# A nanobody against an acidic patch of ribosomal protein eS24

An aspartate in a surface loop marks the site examined here on small ribosomal subunit protein eS24 from Nitrososphaerota. Further aspartates lie on nearby strands, and a leucine near the amino terminus offers a hydrophobic edge.

Target sequence: MLLADLSIVSEFYNKLFRRRDVRMLVDYDGATPKKAELLRLIAEYLKVSEDRIAIVKVENLFGQHRLSVHCHVYDTVEDLKKYERKYVLRRQGVEVSGKAGQALGKVQA

Starting nanobody: EVQLVESGGGVVQPGGSLRLSCVASRIDFSSSRFAWYRQTPGNQRDWLATIRSDGSAKYADSVKGRFTVSRDNAKNTVYLQMNSLRPEDTALYYCRDSPRGYWGQGTLVTVSS

Computed backbone of the complex, before any changes:
């Protein structure tokens, strides 16, 4: 069961990395949303594609069914892959491959 | 600002019943979603039940069949009917306005012989 309400605490645009740095609160009932569920909820809330979002940090605030979420929303998928830390992308299941492999398509489908 | 006041807690024997109330003020009650939680010493608050504005309800597996959440929009009140109480149901019970993250102060339920 996924009863969750999102709100933005703050955000600013980071010109250096061409992204929005967004801090959000998630108030949920029942089970703690998993990262894949959070990604989907954030994308729907912000009206952007999931592949432009990196979830950087998730904290459970005081164990009170509220999460503090810090995420990066890049201008493009290319910017996300270029600027985001590889371990963050790997945690989300984003394929991080060499330029040649990516440019030539599904070398390793 | 939203205020939530729980009441109806007390001491009850195993197998007994108790009805908790949560009165909400300064809120558009009929449009909001409310939940009941409980907390034992040393543990996080556990979700028990949620009731939506249309009256539909969802329950944690641990209480399904024993607890019933309901609402009375005319009285701005949410109820938790607790039946077949067990010693492990002993806890501080909280009402929550879930979309806004507001909590009541809690009402204590003790189940002991």
């Amino acid at each position: 069961m996924l009863l969750a309400d999102l709100s933005i605490v703050s955000e600013f645009y980071n010109k250096l990395f061409r992204r929005r740095d967004v801090r959000m609160l998630v108030d949920y009932d029942g089970a703690t949303p998993k990262k894949a569920e959070l990604l989907r909820l954030i994308a729907e809330y912000l009206k952007v594609s999931e592949d432009r979002i990196a979830i950087v940090k998730v904290e459970n605030l005081f164990g009170q069914h509220r999460l503090s979420v810090h995420c990066h929303v890049y201008d493009t998928v290319e910017d996300l892959k270029k600027y985001e830390r590889k371990y963050v992308l790997r945690r989300q299941g984003v394929e991080v491959s060499g330029k040649a492999g990516q440019a030539l398509g599904k070398v390793q489908a | 600002e939203v205020q939530l006041v729980e009441s109806g807690g007390g001491v009850v024997q195993p197998g007994g019943s108790l009805r908790l109330s949560c009165v909400a003020s300064r809120i558009d009650f009929s449009s909001s979603r409310f939940a009941w939680y409980r907390q034992t010493p040393g543990n996080q608050r556990d979700w028990l039940a949620t009731i939506r504005s249309d009256g539909s309800a969802k329950y944690a597996d641990s209480v399904k069949g024993r607890f019933t959440v309901s609402r009375d929009n005319a009285k701005n009140t949410v109820y938790l009917q607790m039946n077949s109480l067990r010693p492990e149901d002993t806890a501080l019970y909280y009402c929550r306005d879930s979309p806004r993250g507001y909590w009541g102060q809690g009402t204590l339920v003790t189940v002991s012989s």

Every structure and effect described comes from computational prediction, and none has been measured in a laboratory. Residues are numbered sequentially along each chain, not by an antibody scheme.

In the starting model, the loop aspartate, target Asp29, forms salt bridges with binder Arg33 and Arg96 and hydrogen bonds with binder Tyr37, Thr50 and Ser98. Each mutant is compared with the parent sequence, meaning the best design up to that point.

## The side chains around Asp29

The first mutant combines p.Arg52Ile, p.Arg96Leu and p.Pro99Ile, and predicted binding is greatly reduced. In the parent sequence, Arg96 of CDR3 pairs with target Asp27 and Asp29 and hydrogen-bonds to the backbone of Tyr28 and His65. Leucine can do neither, a plausible cause, although the swaps are not separated and the mutant cannot be placed reliably on the target.

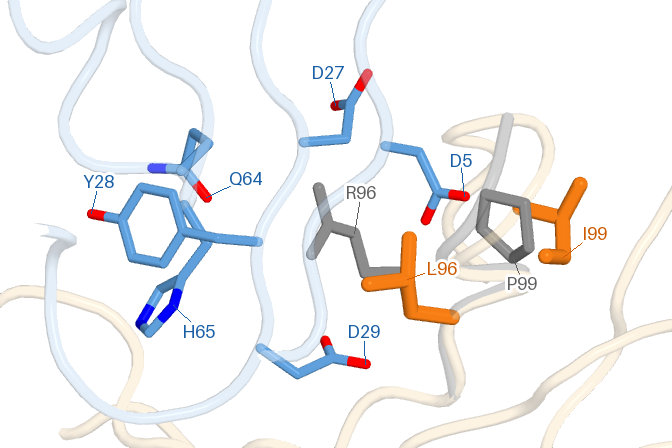
The swaps p.Arg96Leu and p.Pro99Ile are overlaid on the parent pose, with old side chains gray, new ones orange and target residues, including Asp5, Asp27 and Asp29, blue. These views use one predicted model apiece and draw its polar contacts as dashes; the discussion ignores those that don't recur across predictions.

With p.Ala35Tyr and p.Arg52Ile, predicted binding is again sharply reduced. Ala35 of CDR1 just reaches target Asp29, and Arg52 of CDR2 grazes target Leu3. No dependable complex emerges, but a tyrosine ring in place of a methyl group may crowd the polar network around the aspartate.

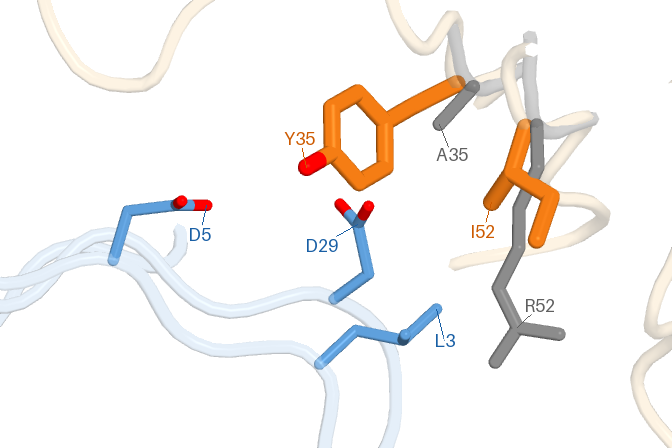
An overlay on the parent pose shows p.Ala35Tyr and p.Arg52Ile with target Leu3, Asp5 and Asp29.

Introducing p.Thr50Tyr, p.Arg52Phe and p.Pro99Tyr greatly reduces predicted binding. Thr50 of CDR2 suits its mixed surroundings, resting against target Leu3 while hydrogen-bonding to Asp29. The aromatic rings may be too large for this face, though the mutant's placement is too uncertain to show it.

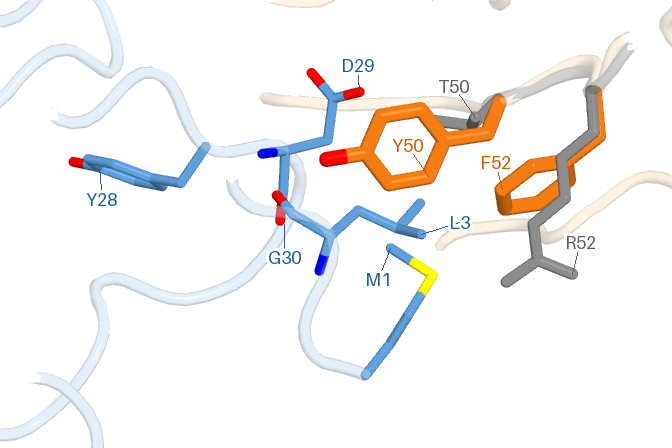
The swaps p.Thr50Tyr and p.Arg52Phe are laid onto the parent pose near target Met1, Leu3 and Asp29.

## CDR3, CDR2 and the target's amino terminus

The single swap p.Pro99Lys improves predicted binding and is carried forward. Like proline, the CDR3 lysine lies against target Asp5, with no salt bridge modelled. The gains appear elsewhere: binder Arg33 now meets target Ala4 and hydrogen-bonds to the Asp27 backbone, while framework Trp47 reaches target Leu3. Releasing proline's backbone constraint may let the surfaces settle together.

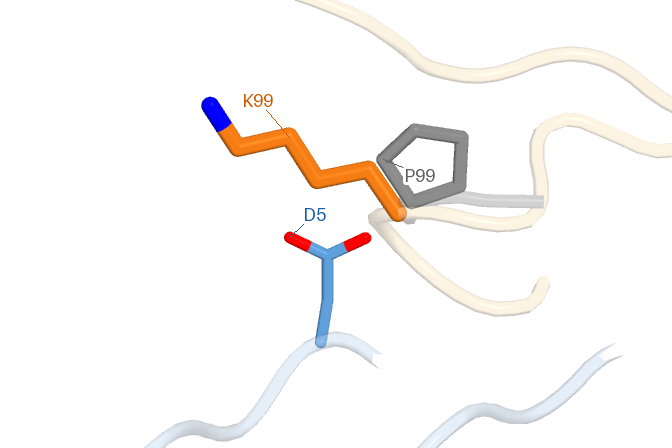
The swap p.Pro99Lys is shown beside target Asp5.

With p.Ser53Pro, predicted binding is reduced. Neither residue keeps a contact with the target from this CDR2 position, so the contacts do not explain the result.

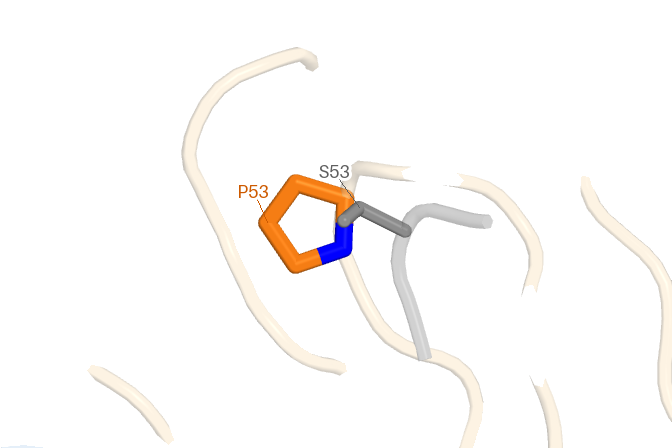
The swap p.Ser53Pro is shown with no target residue near enough to draw.

The CDR3 mutant carrying p.Lys99Gly, p.Arg100Gly and p.Gly101Asn has much reduced predicted binding. Gly99 only brushes target Asp5 and Asp27, position 100 loses its backbone hydrogen bond to target Arg66, and framework Trp103 leaves target Gln64. Asn101 gains packing against Arg66, but consecutive glycines may make the loop too mobile to hold its place.

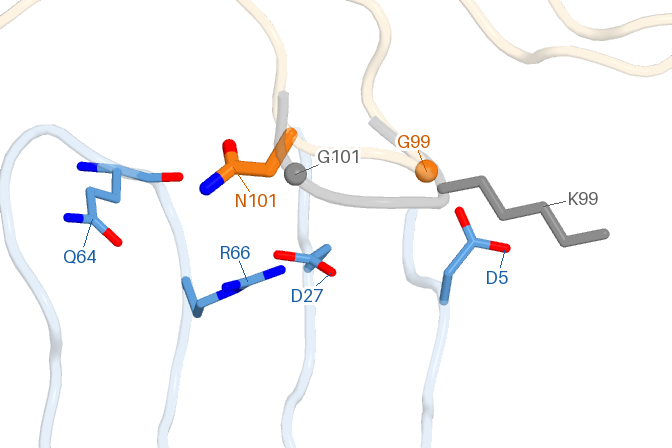
The swaps p.Gly101Asn and p.Lys99Gly appear with target Asp5, Asp27, Gln64 and Arg66.

Pairing p.Arg52Leu with p.Ser53Pro improves predicted binding, and both enter the parent sequence. Binder Arg52 lies against target Met1 beforehand, whereas Leu52 only skims Met1 and Leu3. Because the proline alone is unfavorable in the same parent, the leucine appears responsible, at least alongside Pro53. An uncharged side chain may suit this hydrophobic edge even without closer contact.

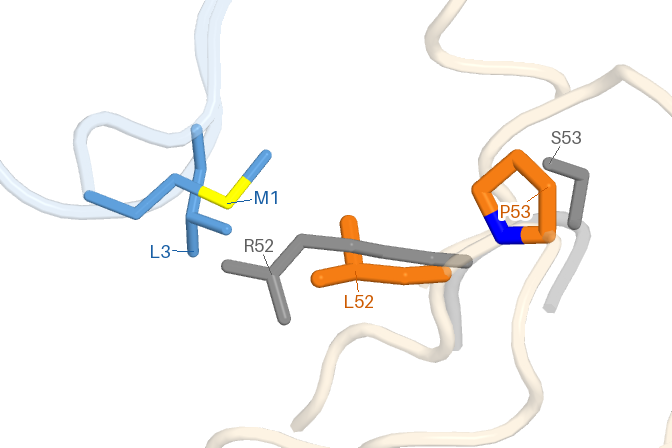
The swaps p.Arg52Leu and p.Ser53Pro are shown with target Met1 and Leu3.

## Between Leu3 and Asp29

On its own, p.Thr50Trp greatly reduces predicted binding. It removes the hydroxyl that bonds to target Asp29 and puts a bulky indole where threonine fits against Leu3, leaving no trustworthy model of the complex. The effect belongs to position 50, but crowding and the lost bond cannot be told apart.

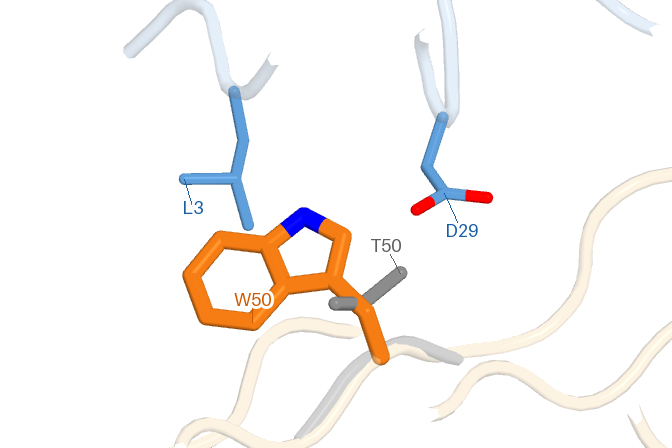
The swap p.Thr50Trp appears with target Leu3 and Asp29.

For p.Ala35Ile, p.Thr50Ser and p.Gly101Asn together, predicted binding is strongly reduced, and the binder's position is unresolved. Serine keeps a hydroxyl for target Asp29 but lacks threonine's methyl group, which may matter against Leu3. The other swaps add bulk where small binder residues approach target Asp29, Asp27 and Arg66, so any of the three could contribute.

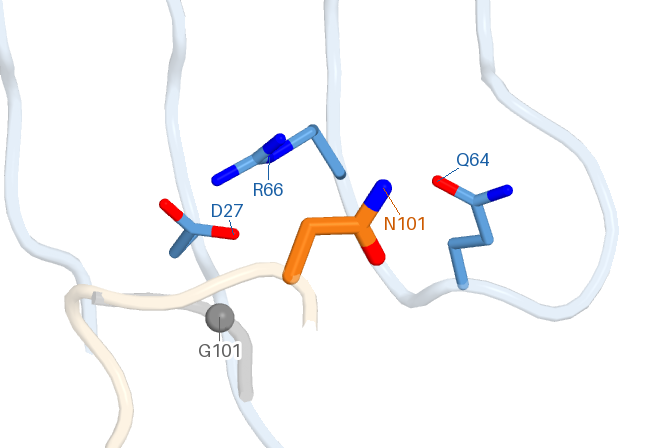
The swap p.Gly101Asn is overlaid on the parent pose near target Asp27, Gln64 and Arg66.

## Along Asp5 and Arg66

The mutant with p.Ser32Thr, p.Ser56Thr and p.Lys99Thr shows improved predicted binding and becomes the parent sequence. Positions 32 in CDR1 and 56 in CDR2 make no lasting target contact before or after. Thr99 keeps the packing against target Asp5, while binder Trp47 loses its contact with Leu3. These contacts do not account for the gain, but they suggest that position 99 needs no positive charge.

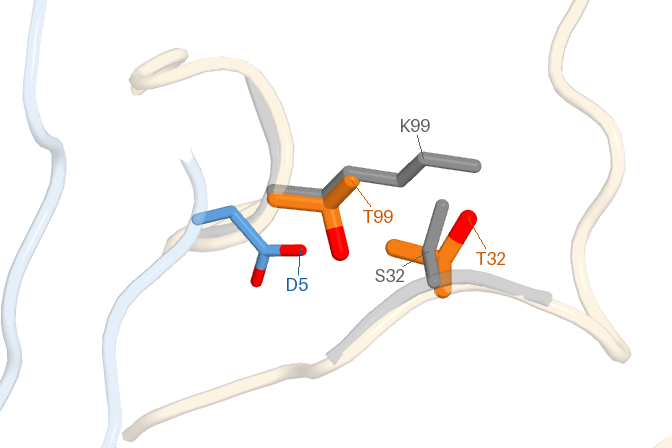
The swaps p.Lys99Thr and p.Ser32Thr are shown with target Asp5.

After p.Arg100Asn, predicted binding is essentially unchanged, and the parent sequence keeps its arginine. Both residues make the backbone hydrogen bond to target Arg66, which probably explains why the side chains are interchangeable here.

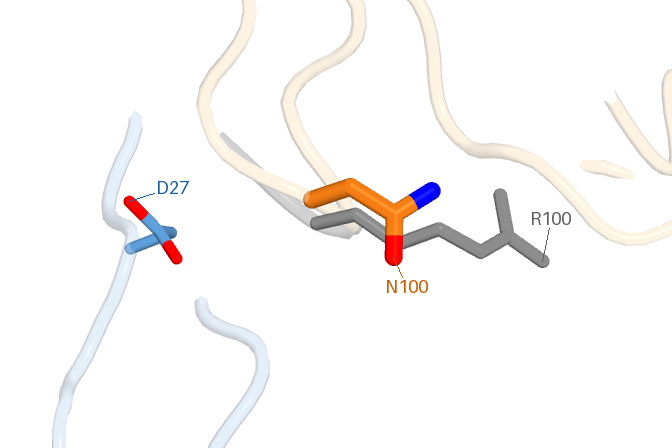
The swap p.Arg100Asn appears with target Asp27.

## Across the acidic patch

Combining p.Arg33Leu, p.Thr50Val and p.Arg100Leu reduces predicted binding severely, with no reliable pose. In the parent sequence, Arg33 of CDR1 bridges target Asp5 and Asp29, bonds to the Asp27 backbone and lies along Leu3 and Ala4. Leucine could offer only the packing, and valine copies the shape of Thr50 without its hydroxyl. Carboxylates deprived of partners are a likely cost, although no swap is isolated.

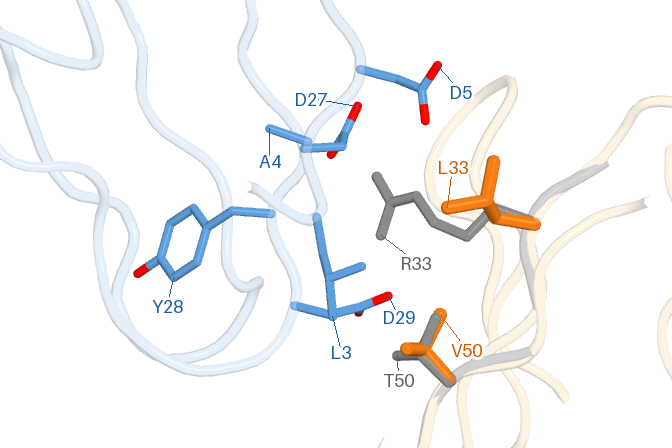
An overlay on the parent pose shows p.Arg33Leu and p.Thr50Val near target Leu3, Asp5, Asp27 and Asp29.

With p.Ala57Thr and p.Thr99Pro, predicted binding is reduced. Position 57 of CDR2 has no stable target contact in either form, and Pro99 still rests on target Asp5, but binder Arg33 loses its contact with Ala4. That contact first appears when Pro99 is replaced, which points to the proline without excluding a role for Thr57.

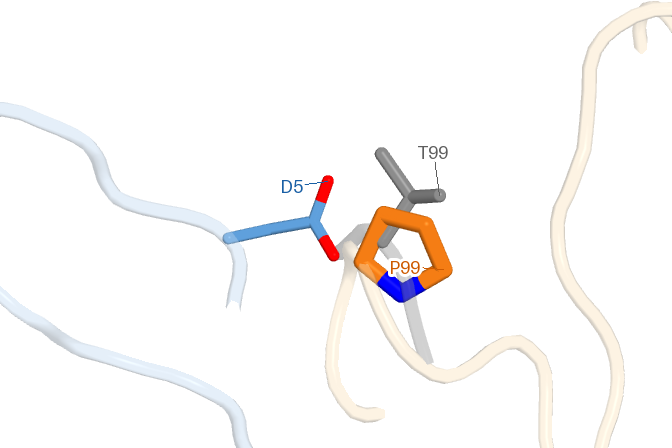
The swap p.Thr99Pro is shown beside target Asp5.

The pair p.Arg33Gly and p.Gly101Arg leaves predicted binding greatly reduced. Glycine cannot make the salt bridges to target Asp5 and Asp29, and an arginine added in CDR3 evidently does not compensate. It might be repelled by nearby target Arg66, but the complex is too poorly defined to tell.

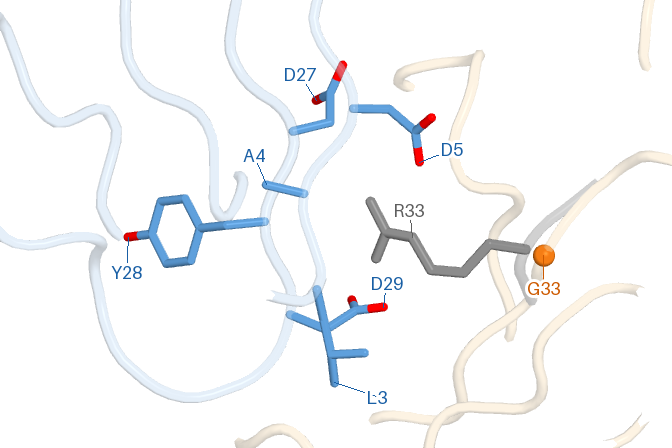
The swap p.Arg33Gly is laid onto the parent pose near target Ala4, Asp5, Asp27 and Asp29.

When p.Arg33Gln, p.Thr50Leu and p.Arg96Asn are made together, predicted binding is sharply reduced and no credible placement is found. Glutamine and asparagine can donate hydrogen bonds, but they are neutral and shorter than arginine. Polarity alone may be insufficient for the target's aspartates, though the simultaneous loss of the Thr50 hydroxyl clouds that inference.

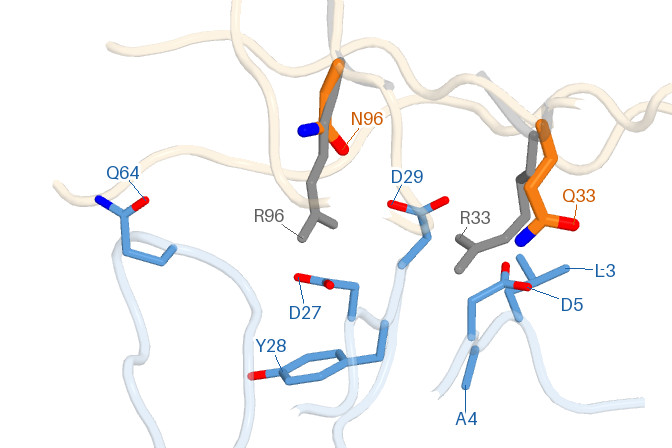
The swaps p.Arg33Gln and p.Arg96Asn are overlaid on the parent pose near target Asp5, Asp27, Asp29 and Gln64.

The set p.Thr50Phe, p.Ser98Asn and p.Gly101Val also greatly reduces predicted binding. Binder Thr50 and Ser98 both offer small hydroxyl side chains to target Asp29, and larger replacements may disrupt that fit, while valine may strain the CDR3 backbone. With the mutant's pose uncertain, these remain possibilities.

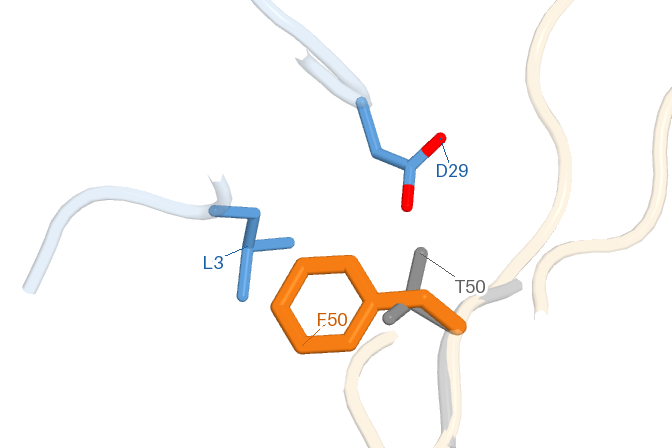
An overlay on the parent pose shows p.Thr50Phe with target Leu3 and Asp29.

## The interface as a whole

The best design carries p.Ser32Thr, p.Arg52Leu, p.Ser53Pro, p.Ser56Thr and p.Pro99Thr relative to the start. Its predicted binding is greatly improved, and its interface is modelled with moderate confidence.

Final sequence: EVQLVESGGGVVQPGGSLRLSCVASRIDFSSTRFAWYRQTPGNQRDWLATILPDGTAKYADSVKGRFTVSRDNAKNTVYLQMNSLRPEDTALYYCRDSTRGYWGQGTLVTVSS

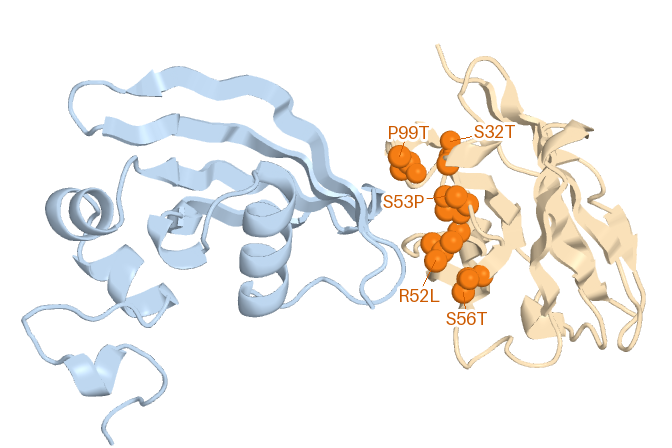
The whole complex shows the target in pale blue and the binder in pale orange, with side chains that differ from the start as orange spheres.

The predictions favor a binder that meets the target's aspartates with arginines at 33 and 96 and surrounds Asp29 with hydroxyls from Tyr37, Thr50 and Ser98. Of these, only Thr50 is tested alone, so the others rest on modelled contacts or combined swaps. Framework Gln44, Arg45 and Trp103 extend the interface along target Phe62 to His65, and Trp47 covers Asp29 and Gly30.

At the edges, the predictions favor leucine at 52, accompanied by Pro53 and lying against target Met1 in the final model, and threonine or lysine at 99 against target Asp5. Either arginine or asparagine at 100 preserves the backbone bond to target Arg66. The predictions disfavor proline at 99, Pro53 beside Arg52 and a large side chain at 50. Less directly, they argue against enlarging Ala35 or Gly101, placing consecutive glycines at 99 and 100, or removing the positive charges that face the acidic patch.